# Varying an antibody against a RelE/ParE toxin

The surface this antibody covers is a patchwork: a helix bearing arginines and hydrophobic side chains, a loop that mixes greasy and acidic residues, and neighbouring stretches of strand and loop, including the N-terminal segment. It belongs to a RelE/ParE family toxin from a type II toxin-antitoxin system of Eggerthellaceae. All structures and outcomes here are computed predictions, with no experimental test behind them.

Target sequence: MTGEEARPYQVLLTEGAKQTYKRIPSGKALNRIDRMLDVLDTVPDIGSVYRPLYEAATPPFELKVVYADRYGIYYRVLEEIGQVHVYYIEDQRRDPLNRFSC

Starting antibody Fv: VH: QVQLVQSGAEVKKPGASVKVSCKASGYTFTSRLINWMRQAPGQGLEWMGWIFPKIGLTTYADKFQGRVTFTLDTSISTAYMELSRLRSDDTAVYYCARGDPNRTYLAYWGQGTLVTVSS VL: DVVMTQSPLSLPVTLGQPASISCRSSQSLLDSNGKNYLHWYLQKPGQSPQLLIYLASNRASGVPDRFSGSGSGTDFTLKISRVEAEDVGVYYCMQTVSDPLTFGQGTKLEIK

Predicted structure:
């Protein structure tokens, strides 16, 4: 009784990420974001470890990033509880110093 | 038992296209990324990109963007890699590989498909 | 891109003796969960690559315990405690910390 079965991760957005998502005007961009979130519930390791260019843009803990069009999806994998927490969804043309504010 | 079985060797002329198949068995085809790599004769391995069969989402390495296309036939659990506008330096063994259930390291590899591009 | 550098590139070894292969990355492969996204493969002559070690130190299913991996961050080592004839081939390290996925140049292990 030891089947090695993949278990989906539960993908959860923070309130800040949800509000950003709601403000995105492009349906095409939202569809690409949704599709990338589907990858994260299965293969959360797909994202790159985020290495910020500026100390002021450093999140309080290490995040991974995947890109959906020009939007970066910044998330953390909590392996112990099988969850992916999406902290930020940020337009990559926005000033880096403002990307991680609510 | 997980298996990835690839199509047979191909000989192509410069300017042509090649389409390599990768038939998966022993697991739920839609549940894992399929990665494509190549290896030129006597050389190391080069990653070309991946496809996620569940939703058809693809990522191509920059070097191959515009020349490579990954497609699927989920009814027969098969992934395809098509490389166009072939050049002699595209001569290589092409591999498909699947990761572990939730990871990207490549646990299962196809047997490889030699593509020879010559005049 | 993360550059992966292996040494040595050629490794002749006497049967029964230990072997050690080094892999260095241009960027850290360690994440905040303590995982090192570094993996080792063996490509035996005429075969496709096979996974030996994943996440720096975990042996893949069916891999003999004479193979061990160690290291963290940017410096990693694969060790074979006692080389056997079936260990002949080319060893590659690979990183999955960021796209594009990249491999070392390979280390060819041969029996003297």
């Amino acid at each position: 009784m030891t089947g090695e079965e993949a278990r989906p991760y539960q993908v959860l957005l923070t309130e800040g990420a949800k509000q950003t998502y709601k403000r995105i005007p492009s349906g095409k961009a939202l569809n690409r974001i949704d599709r990338m979130l589907d990858v994260l519930d299965t293969v959360p390791d797909i994202g790159s470890v985020y290495r910020p260019l500026y100390e002021a843009a450093t999140p309080p803990f290490e995040l991974k990033v995947v890109y959906a069009d020009r939007y970066g999806i910044y998330y953390r994998v909590l392996e112990e509880i099988g969850q992916v927490h999406v902290y930020y969804i940020e337009d990559q043309r926005r000033d880096p110093l403002n990307r991680f504010s609510c | 038992q997980v298996q990835l079985v690839q199509s047979g060797a191909e000989v192509k002329k410069p300017g042509a296209s090649v389409k390599v198949s990768c038939k998966a068995s022993g697991y739920t085809f839609t549940s894992r990324l399929i990665n494509w790599m190549r290896q030129a004769p006597g050389q190391g391995l080069e990653w070309m990109g991946w496809i996620f069969p569940k939703i058809g989402l693809t990522t191509y390495a920059d070097k191959f963007q515009g020349r490579v296309t990954f497609t699927l036939d989920t009814s027969i659990s098969t992934a395809y890699m098509e490389l166009s506008r072939l050049r002699s330096d595209d001569t290589a063994v092409y591999y498909c590989a699947r990761g572990d259930p939730n990871r990207t390291y490549l646990a299962y590899w196809g047997q490889g498909t030699l593509v020879t591009v010559s005049s | 891109d993360v550059v992966m550098t292996q040494s040595p590139l050629s490794l002749p070894v006497t049967l029964g003796q230990p072997a050690s292969i080094s892999c260095r990355s241009s960027q850290s492969l360690l994440d905040s969960n303590g995982k090192n996204y570094l993996h080792w493969y063996l490509q035996k002559p005429g075969q496709s690559p096979q996974l030996l070690i994943y996440l720096a130190s975990n042996r893949a299913s069916g891999v003999p315990d004479r193979f061990s991996g160690s290291g963290s961050g940017t410096d990693f080592t694969l060790k074979i405690s006692r080389v056997e004839a079936e260990d002949v081939g080319v060893y590659y390290c690979m990183q999955t910390v960021s796209d594009p996925l990249t491999f070392g140049q390979g280390t060819k292990l041969e029996i003297k």

Numbering is sequential along each chain. Each round makes one substitution in the running best, initially the starting design.

## Round 1: heavy-chain L33F

Heavy-chain L33, in CDR-H1, rests against target V43. With phenylalanine here, predicted binding shows a loss relative to the running best, so leucine stays.

The variant cannot be placed reliably on the target, leaving its contacts unknown. The rigid ring may be too bulky for the space leucine fills.

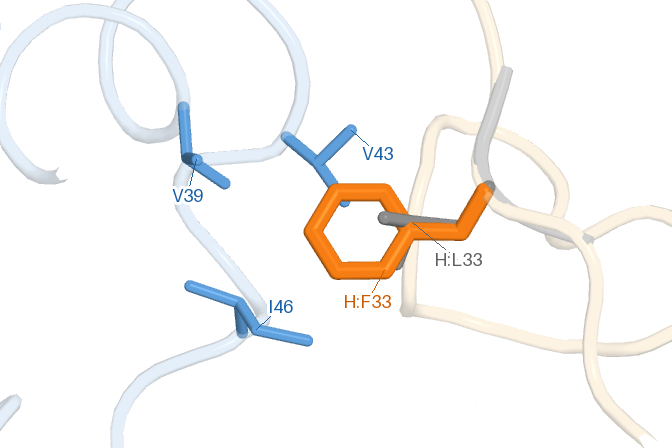
Heavy-chain L33F laid onto the earlier pose, with the old side chain gray, the new one orange and target V39, V43 and I46 blue. Each close-up shows one of several predicted models, with close polar atoms joined by dashes; the text goes by what most predictions agree on, which may be fewer bonds.

## Round 2: heavy-chain R32F

Next door, heavy-chain R32 only grazes target A6. Swapping in phenylalanine is predicted to make the antibody a stronger binder, and the substitution is carried forward.

The ring lies against target E4, E5 and A6, while heavy-chain Y27 and T28 also reach this segment. Heavy-chain P101 loses target A6, and light-chain S32 loses a hydrogen bond to target E62. Broader packing on the N-terminal loop probably outweighs those losses.

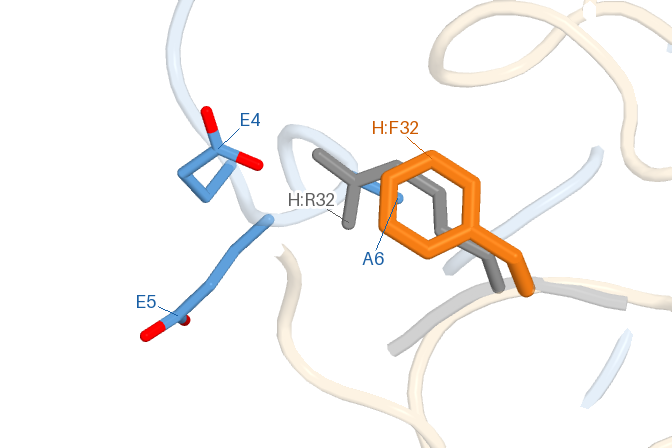
Heavy-chain R32F beside target E4, E5 and A6.

## Round 3: light-chain L101W

Light-chain L101, in CDR-L3, has no lasting contact with the target. With tryptophan in its place, the modelled interaction is reinforced, and this becomes the running best.

Tryptophan itself only brushes target I46. Elsewhere, heavy-chain P101 meets target E5 and A6, and heavy-chain R103 hydrogen-bonds to target Y9, while some N-terminal contacts from round 2 fade. The large ring may act indirectly, adjusting how the neighbouring loops sit.

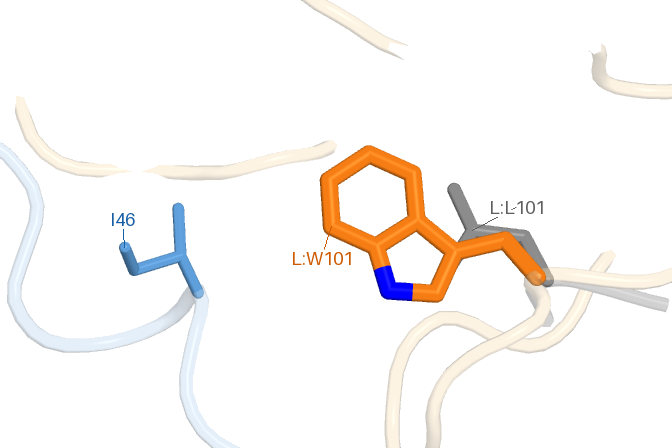
Light-chain L101W beside target I46.

## Round 4: heavy-chain N102P

Heavy-chain N102, in CDR-H3, nestles against target A6, R7 and Y9 and hydrogen-bonds to the backbone of target R7 and T42. The proline variant's computed binding shows a large loss against the running best, and it is set aside.

Proline touches target Y9 and P44 and makes a backbone hydrogen bond with target D45, but asparagine's bonds vanish, as does the bond from heavy-chain R103 to target Y9. Proline's side chain cannot hydrogen-bond and constrains the backbone, and either feature could explain the cost.

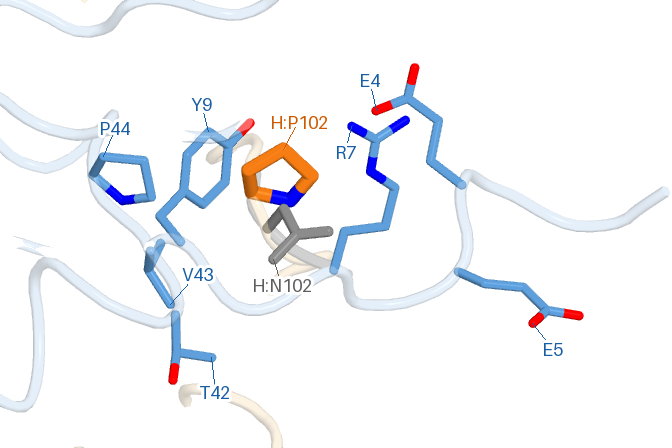
Heavy-chain N102P among target residues including R7, Y9, T42 and P44.

## Round 5: heavy-chain R98W

At the base of CDR-H3, heavy-chain R98 forms a salt bridge with target E4. Putting tryptophan here is expected to leave a weaker binder, so arginine remains.

Tryptophan finds no stable partner and the antibody shifts, trading several hydrophobic contacts for others. The lost charge pair and the added bulk may both contribute.

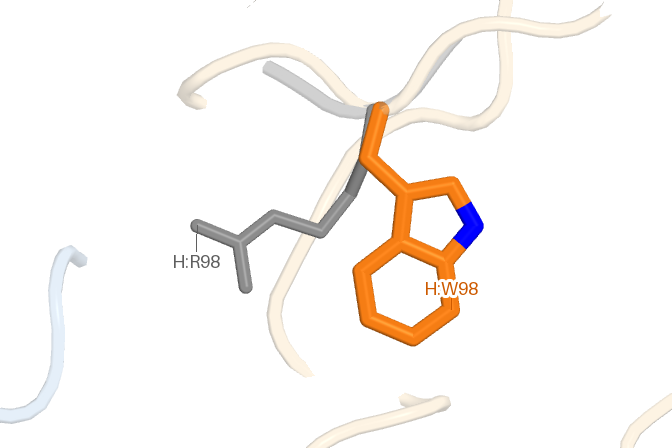
Heavy-chain R98W, with the old binder laid onto the new pose and no target residue near enough to draw.

## Round 6: heavy-chain R103T

Heavy-chain R103, in CDR-H3, forms salt bridges with target D45 and E79 and a hydrogen bond with target Y9. With the change to threonine, the predicted interaction is severely undermined, and the running best stands.

No dependable bound arrangement emerges. Short, neutral threonine presumably lacks the reach and charge to replace arginine.

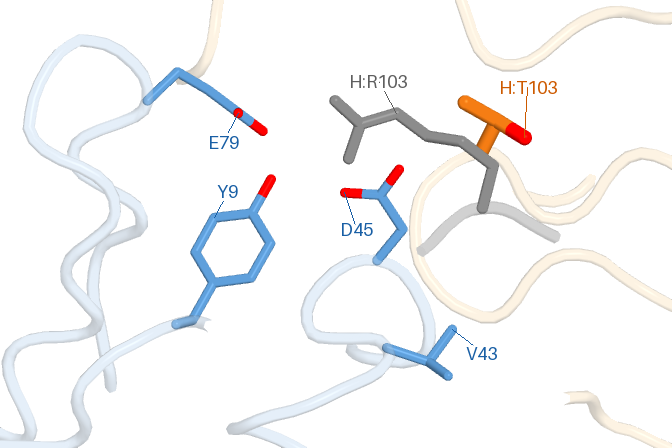
Heavy-chain R103T laid onto the earlier pose, near target Y9, D45 and E79.

## Round 7: light-chain S98G

Light-chain S98, in CDR-L3, skims target S48. For the glycine variant, predicted binding is roughly at parity with the running best, and serine is kept.

Glycine makes the same faint contact, suggesting that the serine side chain adds little.

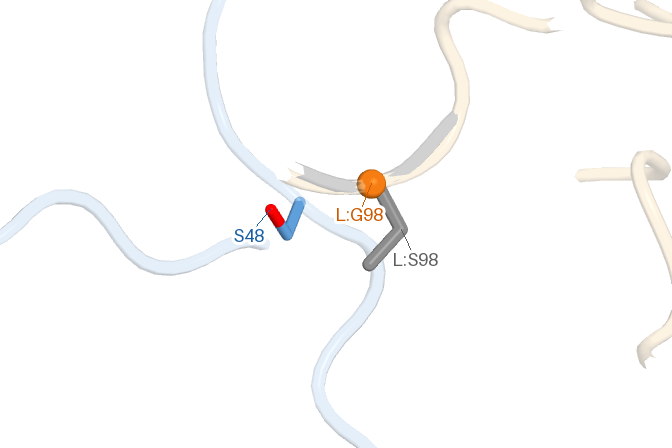
Light-chain S98G beside target S48.

## Round 8: heavy-chain I55N

Heavy-chain I55, in CDR-H2, leans on R35 and V39 of the target helix, and its backbone hydrogen-bonds to that arginine. Swapping in asparagine is predicted to give a far stronger binder, which becomes the running best.

Asparagine lets go of target V39, but keeps the contacts with target R35 and adds a hydrogen bond to its backbone. New packing also appears between heavy-chain L33 and target I46, heavy-chain W50 and target M36, and light-chain K35 and target E79. The amide, which can bond where isoleucine cannot, plausibly anchors the loop and lets the wider interface settle.

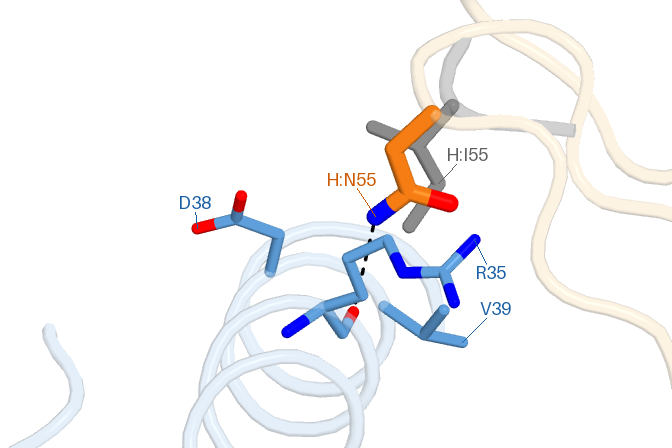
Heavy-chain I55N beside target R35, D38 and V39.

## Round 9: heavy-chain T59G

Heavy-chain T59, also in CDR-H2, makes glancing contact with target M36. When it becomes glycine, the modelled interaction is essentially undisturbed, and the substitution is not adopted.

Glycine has no persistent contact, and light-chain K35 stops packing against target E79. Neither loss seems to matter much.

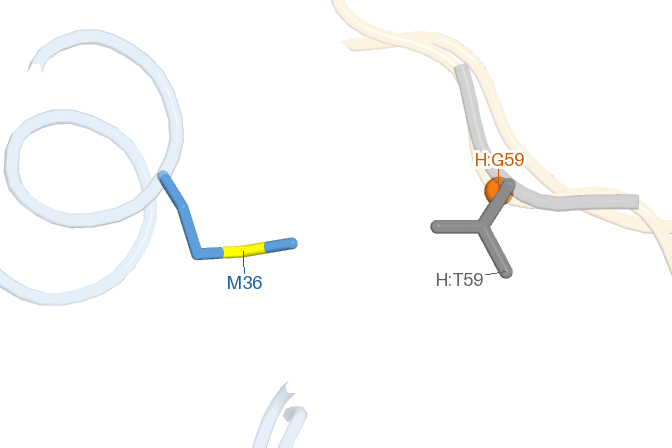
Heavy-chain T59G beside target M36.

## Round 10: heavy-chain L57F

Heavy-chain L57, in CDR-H2, sits against target R35 and M36. Computed binding for the phenylalanine variant comes out about level with the running best, so leucine stays.

The ring keeps those partners and reaches target R32, while light-chain Q27 gains a hydrogen bond to target R51. The contacts do not explain why these additions bring no clear benefit.

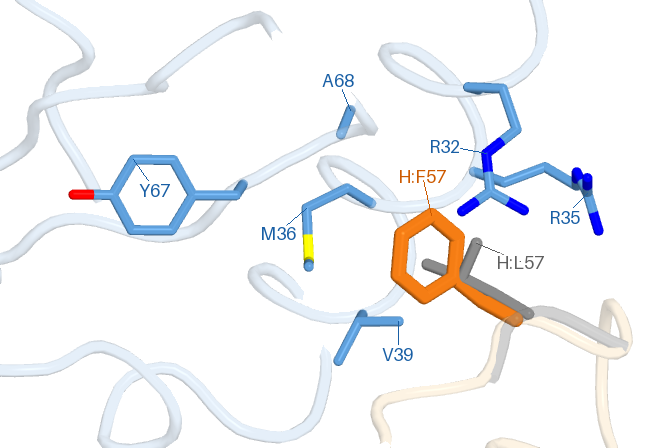
Heavy-chain L57F among target residues including R32, R35 and M36.

## Round 11: heavy-chain N102H

Heavy-chain N102 still touches target A6, R7 and Y9 and bonds to the backbone of target R7 and T42. Histidine here is expected to leave about as good a binder, and asparagine is retained.

Histidine lies against target A6, Y9 and P44, bonds to the backbone of target R7, and holds target T42 backbone to backbone. Preserving these polar links may be what separates it from proline.

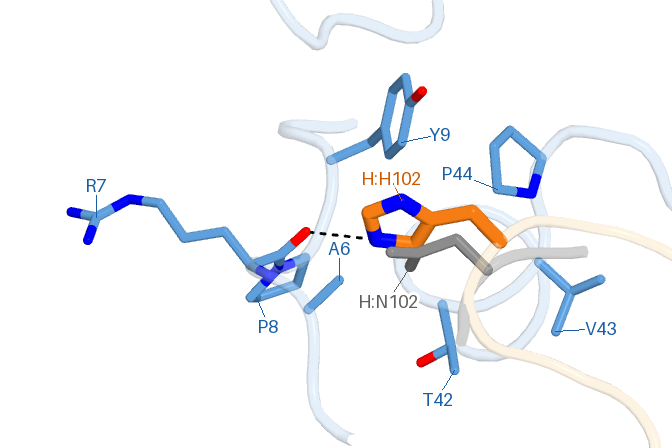
Heavy-chain N102H among target residues including A6, R7, Y9, T42 and P44.

## Round 12: heavy-chain R103N

Asparagine now replaces heavy-chain R103, the partner of target Y9, D45 and E79. As a result, the predicted interaction is badly undermined, and arginine stays.

As with threonine, the variant's placement is too uncertain to read contacts from. An amide can hydrogen-bond, but apparently cannot stand in for a long, positive side chain.

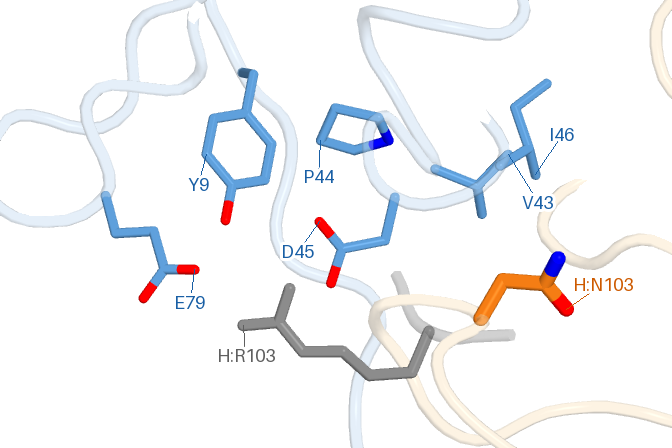
Heavy-chain R103N near target residues including Y9, D45 and E79.

## Round 13: heavy-chain Y108F

Heavy-chain Y108, at the end of CDR-H3, has no regular partner on the target. With phenylalanine, predicted binding roughly matches the running best, which is unchanged.

The new ring does not engage the target either, so the hydroxyl appears dispensable.

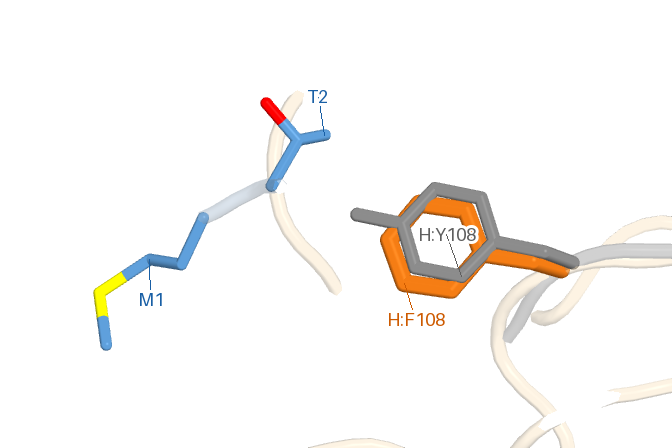
Heavy-chain Y108F with target M1 and T2.

## Round 14: heavy-chain L57I

Heavy-chain L57 contacts R35 and M36 on the target helix. Swapping in isoleucine is predicted to leave a comparable binder, and leucine is kept.

Isoleucine holds target R35 but loses M36. Taken with phenylalanine, this suggests that the position tolerates several hydrophobic shapes.

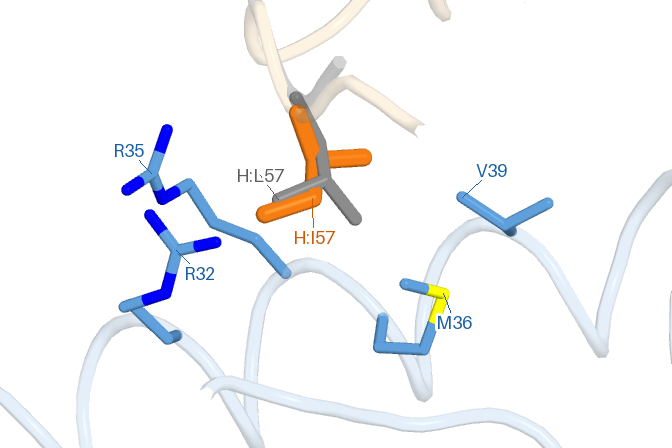
Heavy-chain L57I beside target R32, R35, M36 and V39.

## Round 15: heavy-chain R103E

Glutamate reverses the charge of heavy-chain R103, which pairs with target D45 and E79 and bonds to target Y9. The modelled interaction is undermined, and the running best stands.

Arginine's bonds are gone, and both the glutamate and light-chain D31 sit near the like-charged target D45. Losing those bonds is the likely cost shared by all three replacements. The contacts do not explain why charge reversal does less harm than threonine or asparagine.

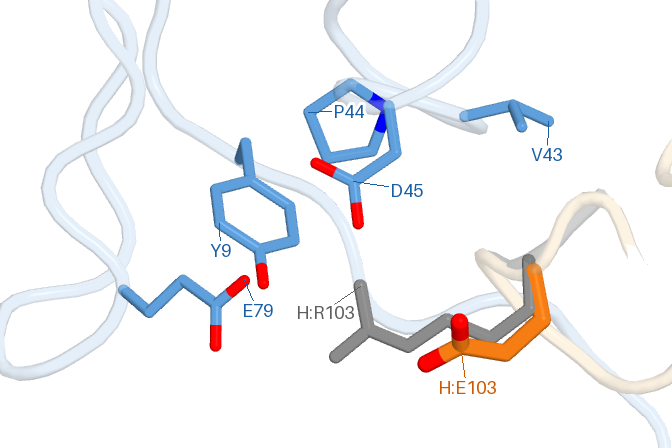
Heavy-chain R103E near target residues including Y9, D45 and E79.

## The resulting design

The overall best is the design from round 8, carrying heavy-chain R32F and I55N and light-chain L101W. It is predicted to bind far better than the start, with a confidently modelled interface.

Final sequence: VH: QVQLVQSGAEVKKPGASVKVSCKASGYTFTSFLINWMRQAPGQGLEWMGWIFPKNGLTTYADKFQGRVTFTLDTSISTAYMELSRLRSDDTAVYYCARGDPNRTYLAYWGQGTLVTVSS VL: DVVMTQSPLSLPVTLGQPASISCRSSQSLLDSNGKNYLHWYLQKPGQSPQLLIYLASNRASGVPDRFSGSGSGTDFTLKISRVEAEDVGVYYCMQTVSDPWTFGQGTKLEIK

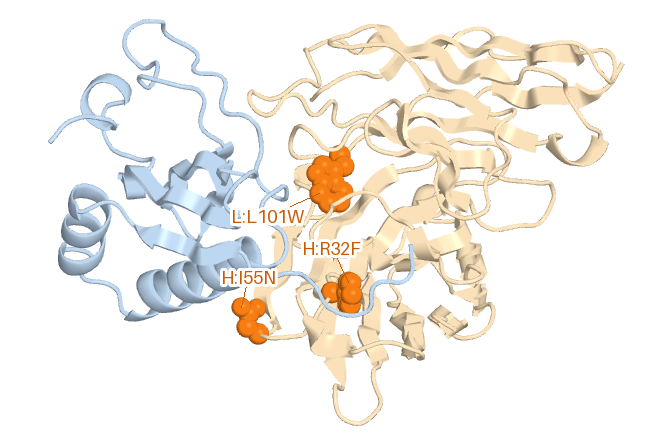
The whole final complex, with the target pale blue, the binder pale orange and the side chains that differ from the start as orange spheres.

## What this target wants from a binder

The predictions favor long, positive side chains facing target D45 and E79, supplied by heavy-chain R103 and light-chain K35. Heavy-chain R98 likewise pairs with target E4. Hydrophobic residues, notably heavy-chain L33, W50 and F52, cover the patch formed by target M36, V39, V43 and I46.

Where target backbone is accessible, the models favor hydrogen-bonding side chains: asparagine at heavy-chain 55 for target R35, and asparagine or histidine at heavy-chain 102 for target R7. Aromatic rings are favored at light-chain 101, which ends up against target I46, and at heavy-chain 32, although that ring is not among the final design's main contacts. Heavy-chain 57, 59 and 108 and light-chain 98 tolerate the substitutions tried.

The predictions argue against giving up the arginines at heavy-chain 98 and 103, putting proline at heavy-chain 102, or enlarging heavy-chain L33 to phenylalanine.